Nanobody design against a PF05258 family protein from Leptospira

Target sequence: MSIEYHTSTKLTIEQIQILETSILNNRNYNLLETSLQNKFQSENLKFRFNDNHGSFYVEIVQTENGLIVSFRIATKKDRETFLNLVITSLKQKGIHCIFEEI

Starting nanobody, numbered sequentially along the chain: QVQLVESGGGLVQAGGSLRLSCAASGYTDSVYKMGWYRQAPGKERELVAGIYLRNDIKYYADSVKGRFTISRDNAKNTVYLQMNSLKPEDTAVYYCAARDYDDDGKTYWGQGTQVTVSS

All structures and outcomes here are predictions from a structural model, unverified by measurement.

Step 1. Thr28Ile changes a CDR1 residue with no steady target contact, and Asp100Tyr a CDR3 residue that grazes target Thr21. With both edits, predicted binding goes up, and they are kept. Neither new side chain adds a contact, although binder Tyr52 gains a hydrogen bond to target Thr34. Removing an acid near an acidic target surface may help.

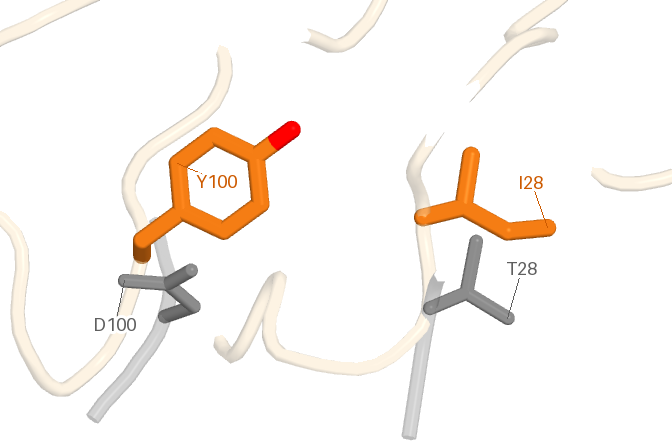
Asp100Tyr and Thr28Ile, with old side chains gray and new ones orange; target residues, blue in close-ups, are too distant to appear. In every panel, a dashed line is a polar contact in that particular model; the text counts only contacts that most of the models share.

Step 2. Lys33Tyr replaces the CDR1 salt bridge partner of target Glu20, and Tyr101Thr a CDR3 ring lying against target Leu24 and Asn25. With these in place, the binder is predicted to fall far below the running best. The model cannot place it reliably. Losing either the charge pair or the ring's packing could be responsible.

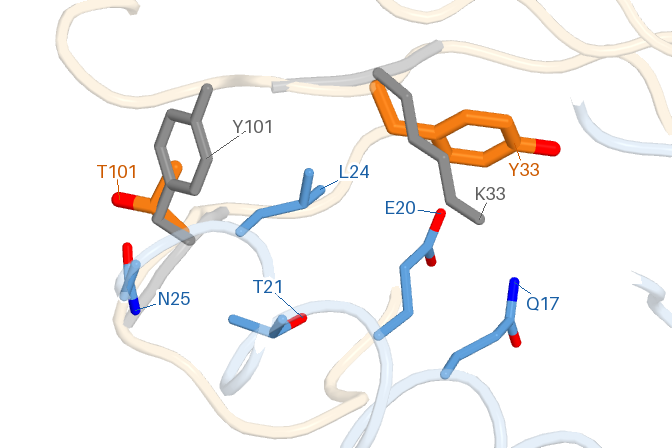
Tyr101Thr and Lys33Tyr overlaid on the earlier pose, with target Glu20, Leu24 and Asn25.

Step 3. Asp56Gly removes a CDR2 side chain with no lasting target contact. Predicted binding shows a gain over the running best, and the edit stays. The contacts do not explain this; less negative charge or a more flexible loop might.

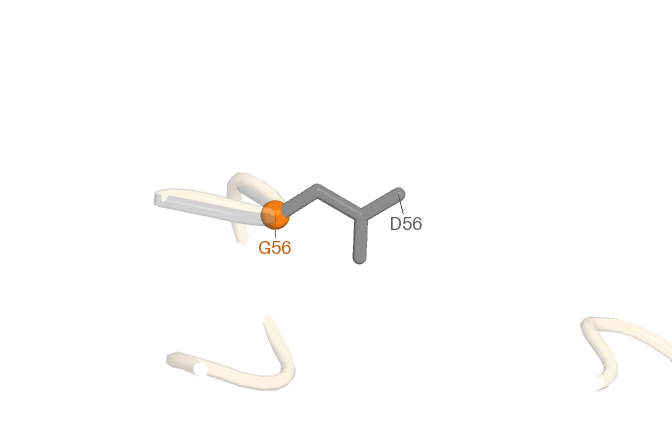
Asp56Gly, with no target residue close enough to draw.

Step 4. Arg99Glu and Tyr100Glu alter CDR3, where the arginine rests on target Gln17 and the tyrosine skims target Thr21. The pair is a large predicted loss for binding, leaving no dependable pose. Two new acids probably sit badly against a helix carrying target Glu14 and Glu20.

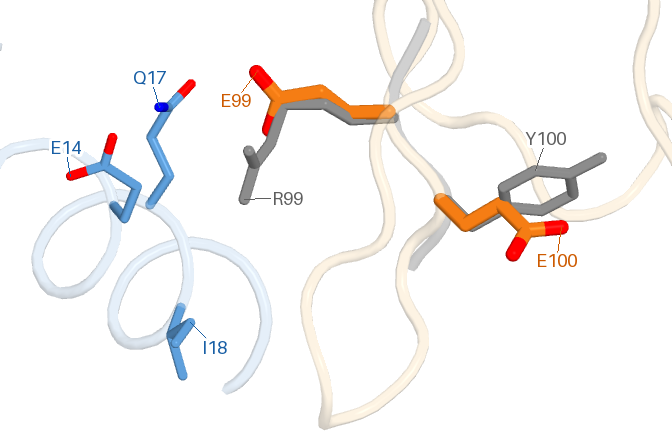
Arg99Glu and Tyr100Glu overlaid on the earlier pose, with target Glu14, Gln17 and Ile18.

Step 5. Tyr52Thr, Asn55Leu and Tyr59Leu all fall in CDR2. Tyr52 hydrogen-bonds to target Glu20 and Thr34 and packs against both and Leu31; Asn55 brushes target Leu31; Tyr59 covers target Thr34 and Leu45. If you make these edits, predicted binding drops sharply. The pose becomes uncertain, plausibly because smaller side chains cannot cover the target's strands as the two rings do.

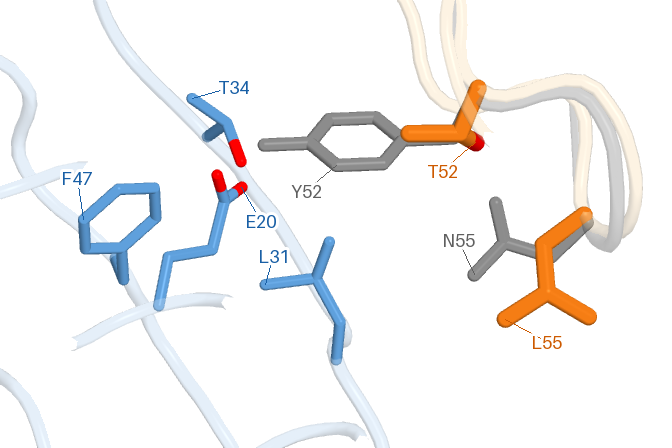
Tyr52Thr and Asn55Leu overlaid on the earlier pose, with target Glu20, Leu31 and Thr34.

Step 6. The edits are Tyr32Met, Asn55Met, Ile57Arg and Tyr101Lys. In CDR1, Tyr32 hydrogen-bonds to target Glu20 and lies across Thr21 and Leu24. Asn55 grazes target Leu31, Ile57 meets target Leu31 and Leu32, and Tyr101 meets target Leu24. The modelled variant badly underperforms the running best and finds no settled placement. Removing two rings and putting charges beside leucines likely spoils the hydrophobic packing.

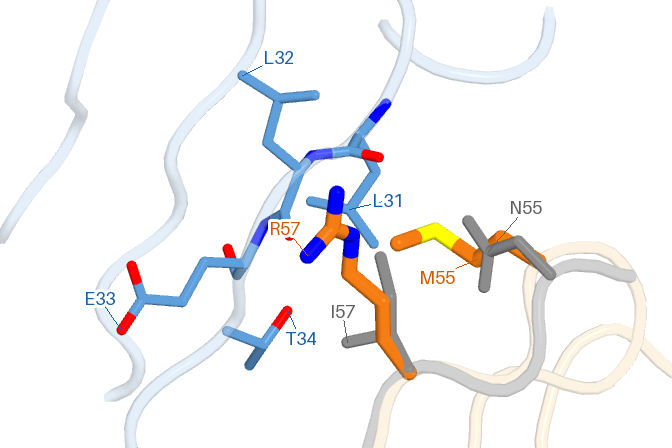
Ile57Arg and Asn55Met overlaid on the earlier pose, with target Leu31, Leu32 and Glu33.

Step 7. Ile57Leu and Tyr59Val change the residues covering target Leu31 and Leu32, and Thr34 and Leu45, respectively, while Asp104Ile removes a CDR3 salt bridge to target Lys93. The predicted result is a heavy loss relative to the running best. The binder shifts: Leu57 trades target Leu32 for Glu33, Val59 misses target Leu45, and Ile104 settles on target Ile18 and Thr21. That new packing apparently cannot offset the losses, or the approach of binder Arg54 to the like-charged target Arg27.

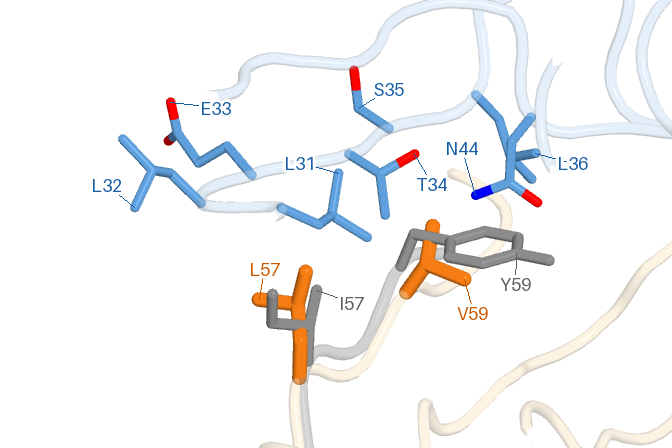
Ile57Leu and Tyr59Val, with target Leu31, Leu32, Glu33 and Thr34.

Step 8. Ser30Asn, Lys33Arg, Lys58Thr and Asp102Ser come together. Lys33 bonds to target Gln17 and Glu20, Lys58 grazes target Thr34, and the other two have no steady contact. The set is a predicted gain for binding and is carried forward. Arg33 keeps only the Glu20 salt bridge. In the framework, Tyr37 now hydrogen-bonds to target Glu43, and binder Glu46 no longer crowds that acid. This may help, but no single edit can be credited.

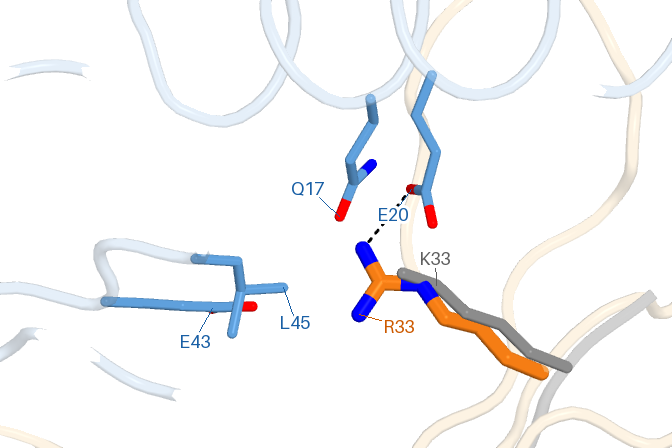
Lys33Arg, with target Gln17, Glu20, Glu43 and Leu45.

Step 9. Arg33Lys changes the partner of target Glu20, and Tyr100Glu the residue skimming target Thr21. If you make both, predicted binding goes down. Lys33 regains its bond to target Gln17, but binder Tyr37 loses target Glu43 and binder Glu46 approaches it again. Glu100 adds no contact, and its negative charge may be the cost.

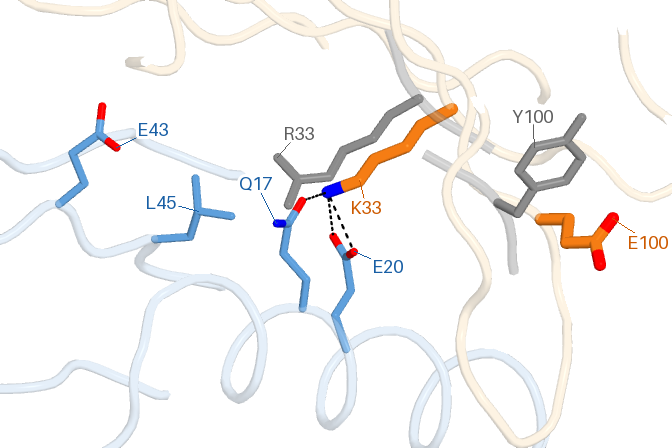
Arg33Lys and Tyr100Glu, with target Gln17, Glu20 and Glu43.

Step 10. The edits are Tyr52Phe, Arg99His, Asp103Glu and Gly105Leu. Tyr52 hydrogen-bonds to target Glu20 and Thr34, Arg99 engages target Gln17 and Glu43, Asp103 pairs with target Lys93, and the Gly105 backbone bonds to target Gln17. With these in place, the binder is predicted to trail the running best by far. No reliable pose emerges; the missing tyrosine hydroxyl and arginine charge are both plausible causes.

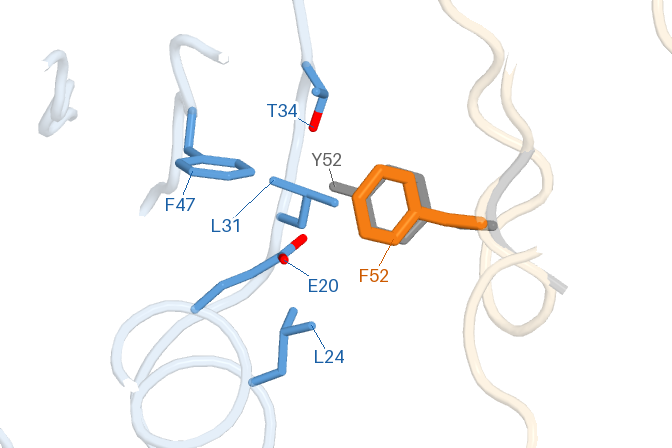
Tyr52Phe overlaid on the earlier pose, with target Glu20, Leu31 and Thr34.

Step 11. Arg33Met and Tyr59Phe alter the salt bridge to target Glu20 and the ring over target Thr34 and Leu45. Gly105Asn and Lys106Leu alter residues that respectively bond to and brush target Gln17. Computed binding shows a large loss against the running best, with the placement unresolved. Methionine cannot pair with Glu20, a likely contributor.

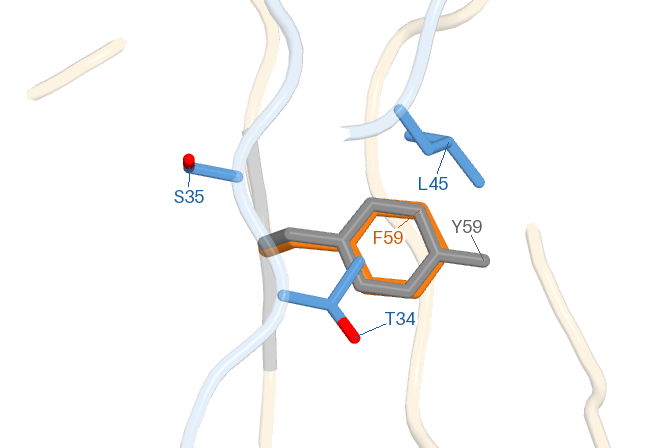
Tyr59Phe overlaid on the earlier pose, with target Thr34, Ser35 and Leu45.

Step 12. Arg33Lys again changes the partner of target Glu20, while Asn55Pro, Ser102Asp and Thr107Leu replace residues lightly touching target Leu31, Thr21 and Gln17, respectively. The combination is a steep predicted loss for binding and yields no trustworthy pose. Lys33 and Asp102 were tolerated earlier, so suspicion falls on Leu107 or on Pro55, which could distort CDR2.

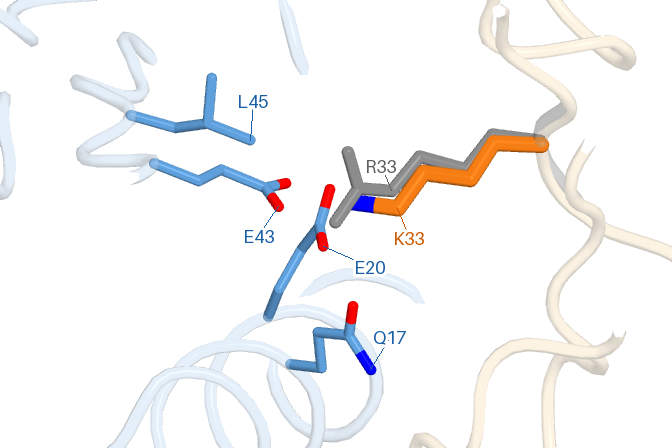
Arg33Lys overlaid on the earlier pose, with target Gln17, Glu20 and Glu43.

Step 13. Tyr32Leu replaces the ring across target Glu20, Thr21 and Leu24, Asp104Val a residue now grazing target Ile18, and Gly105Arg the glycine whose backbone bonds to target Gln17. If you make all three, predicted binding falls a long way. The model finds no convincing arrangement. Leucine cannot hydrogen-bond to Glu20, and arginine may not fit where glycine sat.

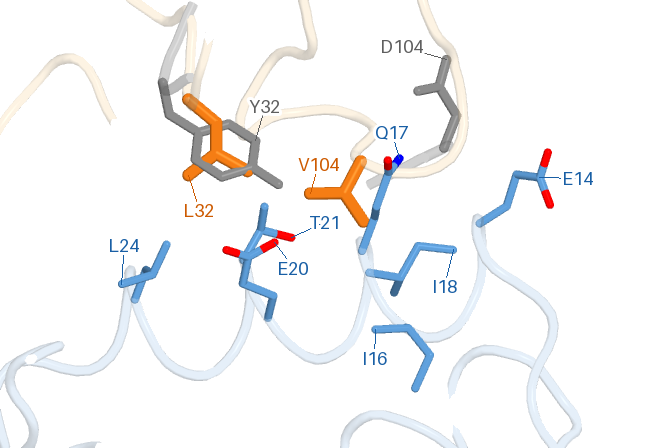
Tyr32Leu and Asp104Val overlaid on the earlier pose, with target Gln17, Ile18, Glu20 and Leu24.

Step 14. Ile57Tyr alone changes the side chain against target Leu31 and Leu32. With it in place, the modelled binder greatly underperforms the running best. It has no clear pose, suggesting that this spot suits isoleucine's compact, branched shape better than a large ring.

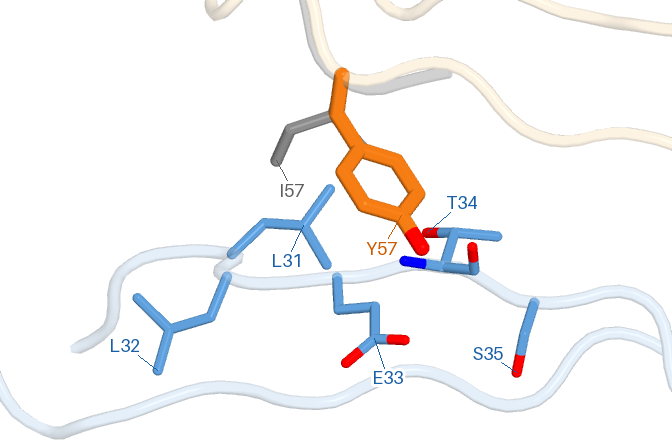
Ile57Tyr overlaid on the earlier pose, with target Leu31, Leu32 and Glu33.

Step 15. Arg33Lys changes the residue paired with target Glu20, while Tyr100Ser and Ser102Asp change two at the fringe of target Thr21. The predicted result is a gain over the running best, and all three are kept. Lys33 holds target Gln17 and Glu20, and binder Tyr32 gains a hydrogen bond to target Thr21. Much the same rearrangement accompanied the loss in step 9, so the difference probably lies with Ser100 or Asp102, though neither makes a firm contact.

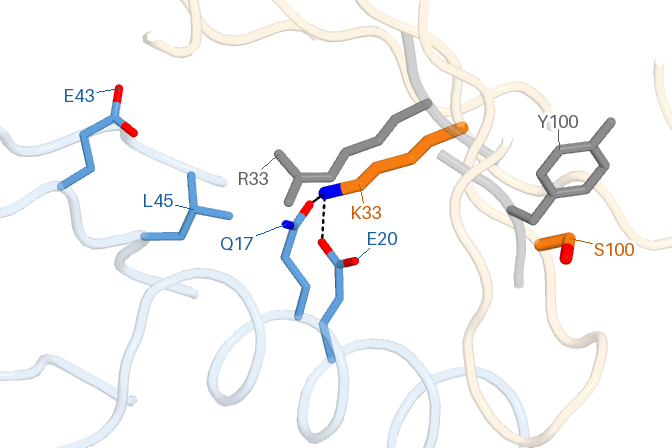
Arg33Lys and Tyr100Ser, with target Gln17, Glu20 and Glu43.

Step 16. Tyr32Trp enlarges the ring that hydrogen-bonds to target Glu20 and Thr21 and packs against both and Leu24. The edit is a major predicted loss for binding. Tryptophan touches the same residues but makes neither hydrogen bond, the pose moves, and binder Tyr101 leaves target Leu24. Tyrosine's hydroxyl and size both seem to matter.

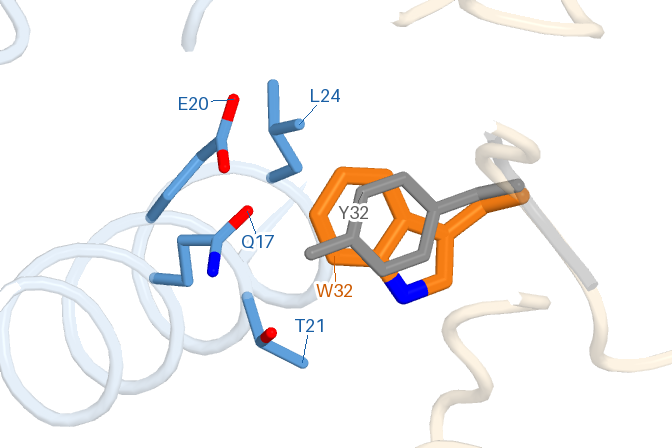
Tyr32Trp, with target Gln17, Glu20, Thr21 and Leu24.

Step 17. Ser100Asp changes a residue that only skims target Thr21. If you make it, predicted binding goes down. Asp100 adds no contact of its own. Binder Asp104 gains a salt bridge to target Lys93, but binder Tyr52 and Tyr101 lose packing on target Leu24 and Thr21, respectively. Together with steps 1, 4 and 9, this suggests that an acid is unwelcome here.

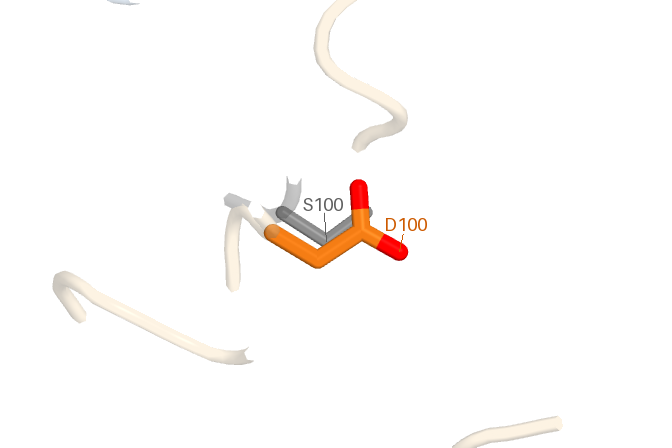
Ser100Asp, with no target residue close enough to draw.

The best design overall comes from step 15 and carries Thr28Ile, Ser30Asn, Asp56Gly, Lys58Thr and Asp100Ser relative to the start. It is predicted to bind far better than the start, with a confidently modelled interface.

Final sequence: QVQLVESGGGLVQAGGSLRLSCAASGYIDNVYKMGWYRQAPGKERELVAGIYLRNGITYYADSVKGRFTISRDNAKNTVYLQMNSLKPEDTAVYYCAARSYDDDGKTYWGQGTQVTVSS

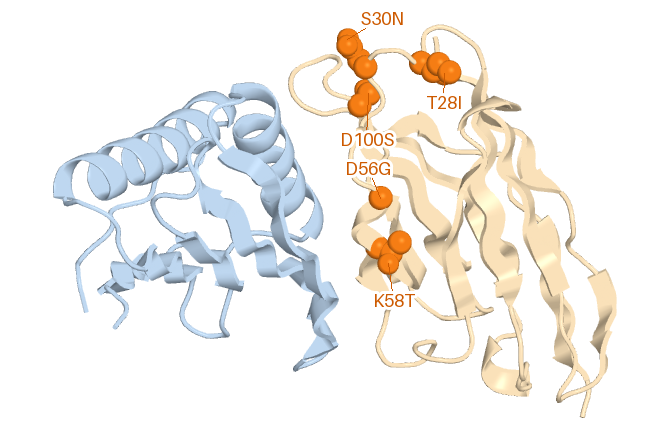
The final complex, with the target pale blue, the binder pale orange and side chains that differ from the start as orange spheres.

The predictions favor keeping the central contacts and editing around them. Target Glu20 wants tyrosine hydroxyls at binder positions 32 and 52 and a lysine or arginine at 33. Binder Arg99 supplies a positive partner for target Glu14 and hydrogen bonds to target Gln17 and Thr21, while binder Tyr101 covers target Thr21, Leu24 and Asn25. On the target's strands, the favored binder residues are Ile57 against Leu31 and Leu32, Tyr59 against Thr34 and Leu45, and framework Leu47 against Leu36.

The predictions also favor a neutral residue at binder position 100 and glycine over aspartate at 56, although acids are not disfavored everywhere, since Asp102 remains. The clearest things to avoid are tryptophan at 32, tyrosine at 57 and aspartate at 100, each tested alone. Removing the charge at 33, or replacing Tyr52, Tyr59, Arg99, Tyr101 or Gly105, also looks risky, but that evidence comes only from combined edits.